A binder at this site on thiol peroxidase from Listeria monocytogenes serotype 4b has to cover exposed leucines and phenylalanines while accommodating the acidic and basic side chains scattered among them. The variants below posed that problem to a 72-residue helical minibinder. All structures and binding outcomes here were computed, not measured.

Target sequence: MTQVTFKHNPVTLVGTERKVGDKAPNFTVVNRDLEEVTLHDYDGKVRLISVVPSIDTSVCSTQTRKFNEEASNLDNTVVLTISVDLPFAQKKWCAAEGLPNAITLSDHRDLSFGEAYGVVMKELRLLARSVFVVNAAGEIVYTEVVPEGSDHPNYEAAIEAAKKA

Starting binder: GIEELRREAANLPEDDLEGWAALRNRVLREFMRVMEEEGLESPRAREHQALLERVRAKLARAMERYEREEAQ

A model of the two together, with the target as the first chain:
């Protein structure tokens, strides 16, 4: 299991760690209209899954903005921003940030995504900062779990993986 | 401090979704500050963690009620 820190404190990751080459596990999350959404709702598309601990912090805002501005225009590509923030909080954030077209998905009910991708920080009940790219066929082609949760992910590497997917 | 946050939790109506969400954010922010300053295992960090868990439980109930009403 990958070891990470948050605010320089060791935290315990819960769930199943994923690797490049894995079939992307399904998950059930909730969109800002309170509708259930699964991985398979985006079958046939490249899916850049941007995972943030909390949308209302500066690193999380930058991560969401960068991926939505730089990857959402790629051919046959969707950017999914996942956090445990409640759907109404994600909706308010998108409006405030001027990102009305960003797809935000909430894992608040049962941590379905976090458990399936091995990124639940047990002590915080937040998702570890991470990025996954799933190709059109449903295979994981990029994984990154950021070693220190207050640091940024590798934006260039993740976007390049989505371009090549 | 944490006593103010506890008092707020004791006084919020159970169906006040926005209130519980705001309180959760404040408690989480304080938990992260204490964790950074004193470490995750410190008594103060553990107190904030315990409060956060109680507030999350209340928020989850308020959210479930809201979702059922929207589905009607």
């Amino acid at each position: 299991m990958t070891q990470v820190t948050f605010k320089h404190n060791p935290v315990t990751l819960v769930g199943t760690e994923r690797k490049v080459g894995d079939k992307a596990p399904n998950f059930t999350v909730v969109n800002r209209d309170l509708e259930e959404v699964t991985l398979h709702d985006y079958d046939g598309k490249v899916r850049l899954i941007s995972v943030v601990p909390s949308i209302d912090t500066s690193v999380c805002s930058t991560q969401t903005r960068k991926f939505n501005e730089e990857a959402s225009n790629l051919d046959n590509t969707v950017v999914l921003t996942i956090s445990v923030d409640l759907p109404f909080a994600q909706k308010k954030w998108c409006a405030a940030e001027g990102l009305p077209n960003a797809i935000t998905l909430s894992d608040h009910r049962d941590l379905s995504f976090g458990e399936a991708y091995g990124v639940v920080m047990k002590e915080l009940r937040l998702l570890a900062r991470s990025v996954f790219v799933v190709n059109a066929a449903g295979e994981i082609v990029y994984t990154e779990v950021v070693p220190e949760g207050s640091d940024h992910p590798n934006y260039e590497a993740a976007i390049e993986a989505a371009k090549k997917a | 401090g944490i006593e103010e946050l506890r008092r707020e939790a004791a006084n919020l109506p159970e169906d006040d979704l926005e209130g519980w969400a705001a309180l959760r954010n404040r408690v989480l922010r304080e938990f992260m500050r204490v964790m950074e300053e004193e470490g995750l295992e410190s008594p103060r960090a553990r107190e904030h963690q315990a409060l956060l868990e109680r507030v999350r439980a209340k928020l989850a109930r308020a959210m479930e009620r809201y979702e059922r009403e929207e589905a009607q």

In the starting model, binder helices 2 and 3 and their connecting loop lay across the target's F6, L86, F88, L124 and L126. Each variant was built on the best design so far, the baseline, and compared with it. Substitutions always refer to the binder.

Variant A21S+R56E was predicted to behave much like the baseline. Serine sat against the target's F88 as alanine had. In helix 3, the binder's R56 had hydrogen-bonded to the backbone of target L124 and R125, despite sharing the latter's positive charge. Glutamate exchanged those bonds for a salt bridge to R125, possibly an even trade. Neither substitution was kept.

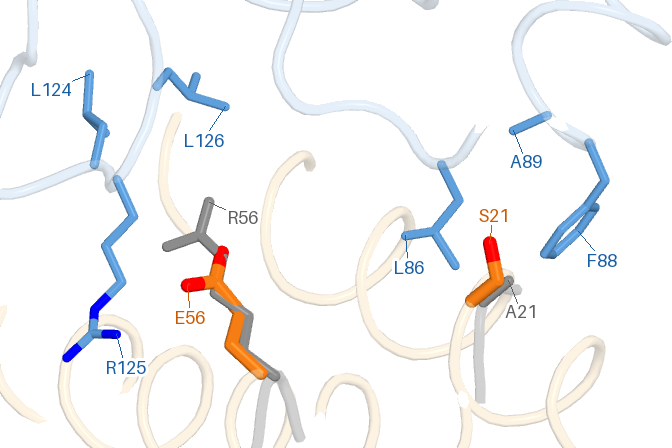
R56E+A21S, with old side chains in gray, new ones in orange, and target residues including F88 and R125 in blue. Here and below, any dashes link polar atoms that lie close in one sampled model; some don't hold up in repeat predictions, and the text doesn't count them.

As for N25Q+E70R, the modelled binder ended up binding about as well as before. N25 in helix 2 had only grazed the target's D56, whereas the longer glutamine hydrogen-bonded to both D56 and D85. Arginine at 70 stayed against target L34 and bonded to the backbone of D33. Elsewhere, the binder's R56 lost its backbone hydrogen bonds and M63 left target L86, which may have offset the gains. The baseline stayed.

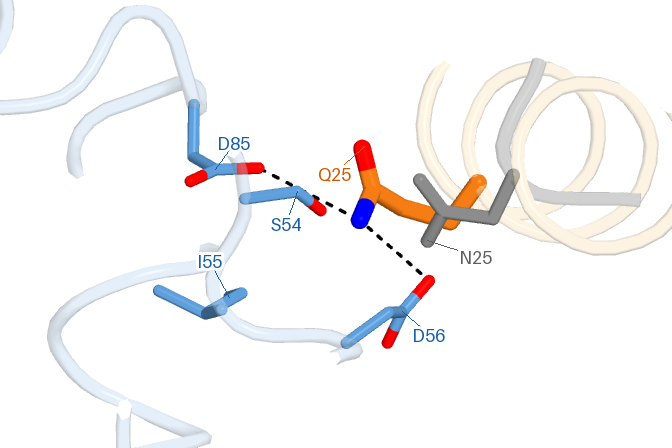
N25Q beside the target's S54, I55, D56 and D85.

With L17A+E70R applied, predicted binding was slightly enhanced. Shortening residue 17 in helix 2 removed most of its contact with the target's F88, while residue 70 remained on target L34. The binder's Y66 shifted from L34 to F88, and its E67 gained a hydrogen bond to target H108. Helix 3 may have settled more favorably, though neither substitution could be credited alone. Both entered the baseline.

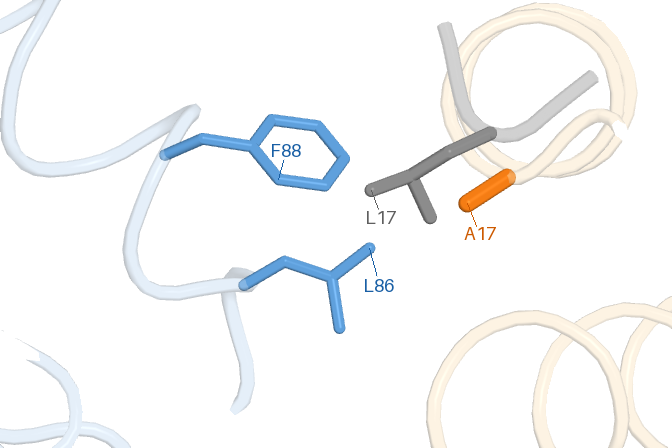
L17A with the target's L86 and F88.

For A21S+R56E on this new baseline, binding was expected to hold. Serine again preserved the contact with target F88. This time glutamate hardly reached the target's R125 and formed no salt bridge, so relief of charge repulsion perhaps just paid for losing arginine's packing and its hydrogen bond to target L124. The pair was set aside.

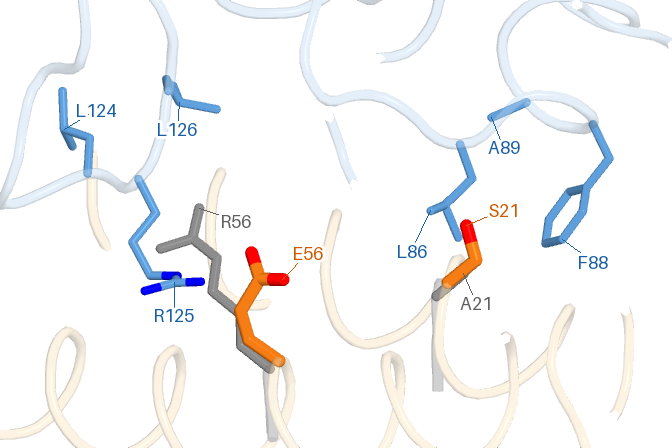
R56E+A21S among the target's L86, F88, L124 and R125.

Introducing A21G+L40K left the computed affinity essentially unchanged. Glycine, lacking alanine's methyl group, gave up the contact with target F88. In the binder's loop, L40 had rested against target E123 and made a backbone hydrogen bond to target N9. Lysine replaced these with a salt bridge to E123, which may have compensated in part. Neither was carried forward.

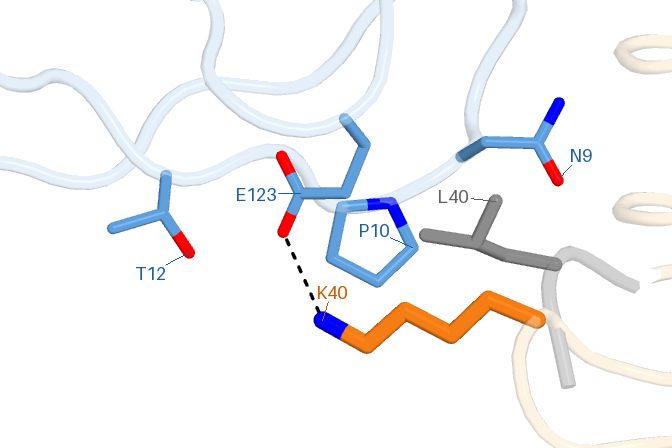
L40K near the target's N9, P10, T12 and E123.

Variant E30R behaved as a slightly improved binder in the prediction. Neither residue at this helix 2 position made a lasting contact with the target, so the contacts did not explain the gain. An effect on overall charge or on the binder's own helices was possible. R30 joined the baseline.

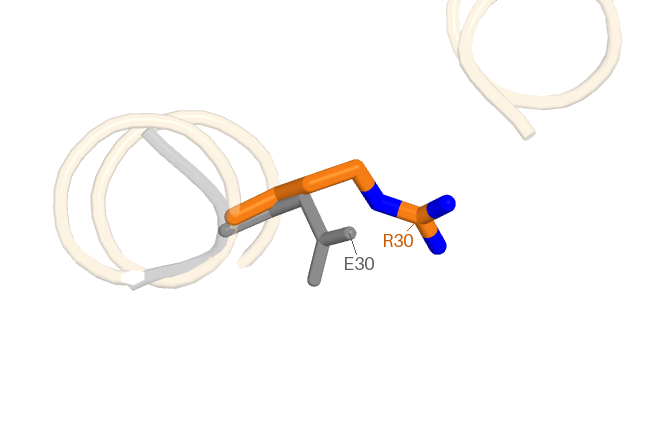
E30R, with no target residue close enough to be drawn.

As for R30E+M63I, predicted binding ended up far worse. R30E undid the preceding change, again without steady target contact. In helix 3, M63 had spanned the target's L86, F88 and H108, but the shorter, branched isoleucine reached only L86. The binder's Y66 also lost target F88, and its E67 lost target L34 and H108. Disturbed packing along helix 3 was a plausible cause, although its share could not be separated from the charge reversal. The pair was dropped.

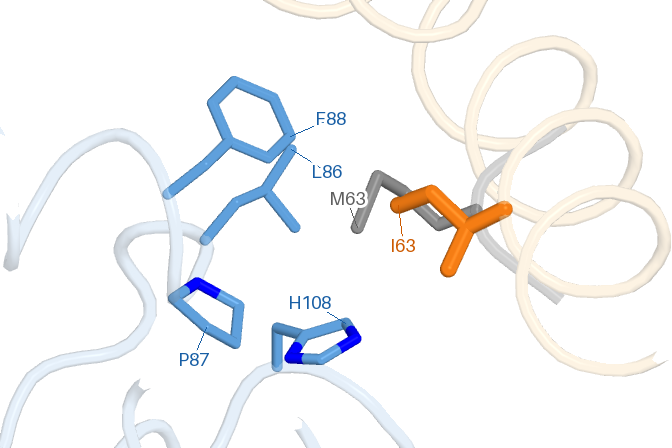
M63I with the target's L86, P87, F88 and H108.

With L52K+R56E applied, modelled binding was enhanced. L52 in helix 3 had made no consistent contact, whereas lysine lay against the target's L124 and hydrogen-bonded to the backbone of E123, a bond the binder's Q49 lost. Lysine suits such a spot because it carries a donor at the end of a long hydrocarbon stem. Glutamate at 56 stayed against target R125 but gave up the bond to L124. Since R56E had been neutral twice alongside A21S, the lysine or the pairing probably mattered. Both were kept.

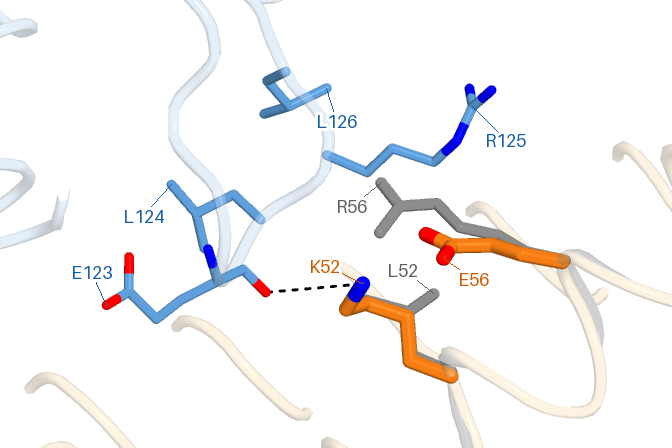
L52K+R56E along the target's E123, L124, R125 and L126.

For L28Y+E56Q, binding was expected to fall. Tyrosine in helix 2 retained leucine's contact with target L126 and added a hydrogen bond to target D56. Glutamine still touched the target's R125, but without a complementary charge. Meanwhile the binder's M35 and K52 lost their hydrogen bonds to target N9 and E123, respectively. The bulky ring may have displaced the helices, or the missing charge may have mattered. The baseline stood.

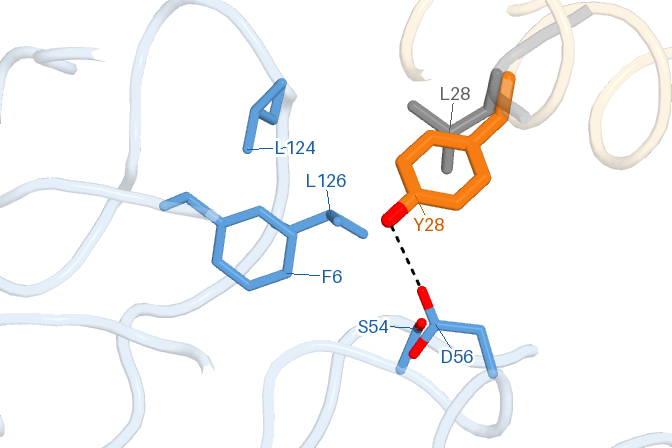
L28Y among the target's F6, D56, L124 and L126.

Introducing R24L+E36Q, both in helix 2, decreased the predicted affinity. R24 had only brushed target L126 in this baseline, though it had paired with target D85 in the starting model, and leucine found no steady partner. E36 had lain against the target's K7, which glutamine scarcely reached. The binder's M35 also lost its hold on target N9 and L124. Removing charges near oppositely charged target residues likely contributed, and neither substitution was retained.

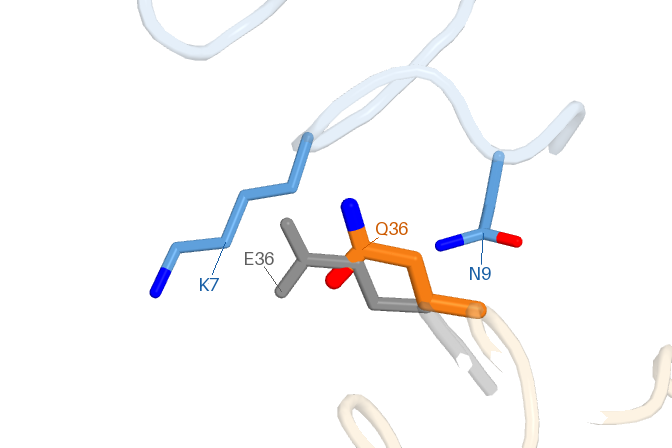
E36Q next to the target's K7 and N9.

Variant A21S+N25Q came out as an improved binder in the computation. Serine touched the target's L86 in addition to F88. Where N25 had lacked a stable partner, glutamine hydrogen-bonded to target D56 and D85 and nestled against D85 and A89. The binder's R24 and E36 also formed salt bridges to target D85 and K7, although contacts at binder positions 52 and 56 loosened. Glutamine's extra methylene apparently brought its amide within reach of both carboxylates. Yet each substitution had appeared in neutral variants, glutamine with the same hydrogen bonds, so the benefit seemed to depend on their combination or the background. Both entered the baseline.

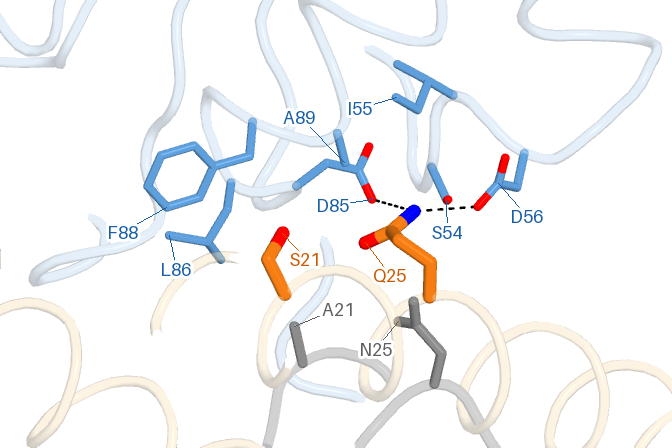
A21S+N25Q with the target's D56, D85, L86, F88 and A89.

As for K52F, the binder was predicted to bind about as well as before. Lysine had by now been bonding to the backbone of target L124, which phenylalanine merely skimmed. The binder's E56 gained a salt bridge to target R125, perhaps making up the difference. Lysine thus appeared replaceable, but it stayed.

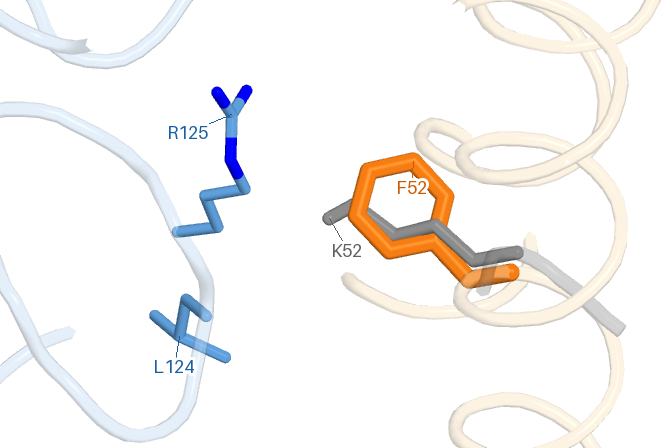
K52F beside the target's L124 and R125.

With A10E+A45G applied, computed binding was maintained. These positions, in helices 1 and 3, had no persistent target contact before or after, which fit the neutral result despite some contacts being lost elsewhere. The baseline was unchanged.

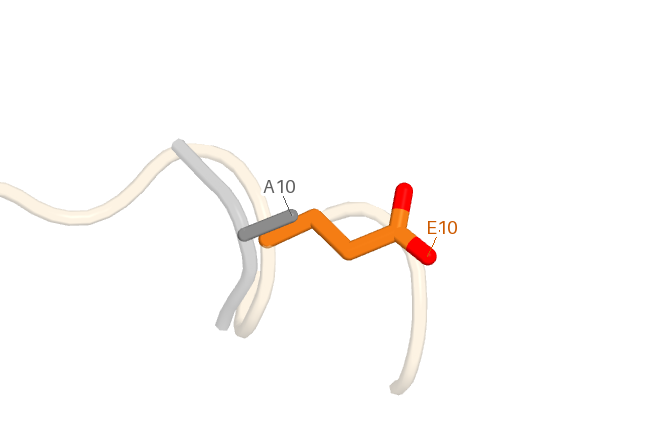
A10E, with no target residue near enough to show.

For M63V, binding was expected to hold. Valine only grazed the target's L86 and F88, which methionine had covered, while the binder's E67 picked up target L34 as its R70 let go. That a short, branched residue was tolerated here cautioned against blaming the large R30E+M63I loss on branching or lost packing alone. M63 was retained.

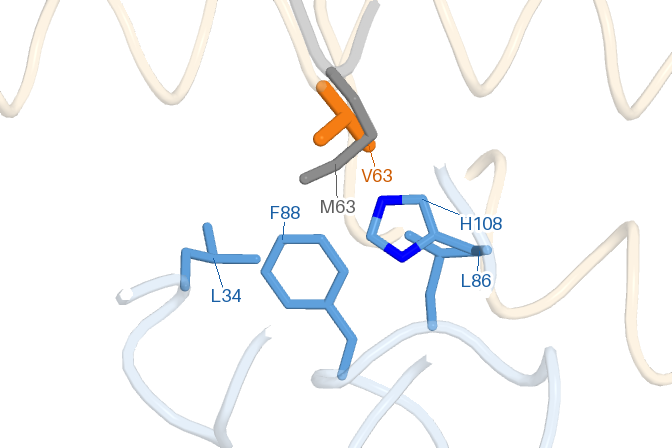
M63V among the target's L34, L86, F88 and H108.

The best design overall carried L17A+A21S+N25Q+E30R+L52K+R56E+E70R. It was predicted to bind far better than the start, with a confidently modelled interface.

Final binder: GIEELRREAANLPEDDAEGWSALRQRVLRRFMRVMEEEGLESPRAREHQALKERVEAKLARAMERYERERAQ

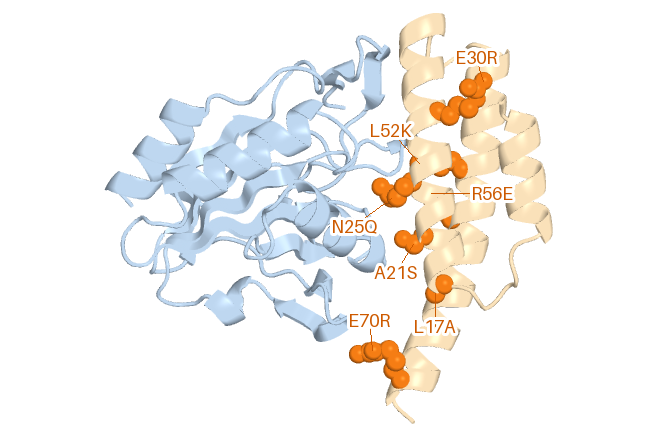
The whole final complex, with the target in pale blue, the binder in pale orange and side chains that differ from the start as orange spheres.

The predictions favored a hydrophobic binder face with polar partners at its edges. The binder's L28, F31, M32 and M35 covered the target's F6, L124 and L126, while its L59, M63 and Y66 covered target L86, F88 and L34, with small residues at 17 and 21 beside F88. Among polar residues, the favored design placed Q25 and R24 at the target's acidic D56 and D85 patch, E36 at target K7, E67 at target R109, and the donors Q49 and K52 along the backbone of target E123 and L124. Glutamate at 56 was favored only together with K52, and arginine at 30 helped slightly without a steady contact.

Phenylalanine at 52 and valine at 63 were tolerated. The combinations to avoid were tyrosine at 28 with a neutral 56, loss of both charges at 24 and 36, and above all isoleucine at 63 with glutamate at 30. An added hydrogen bond or salt bridge did not reliably improve predicted binding, so each is best weighed against the contacts lost around it.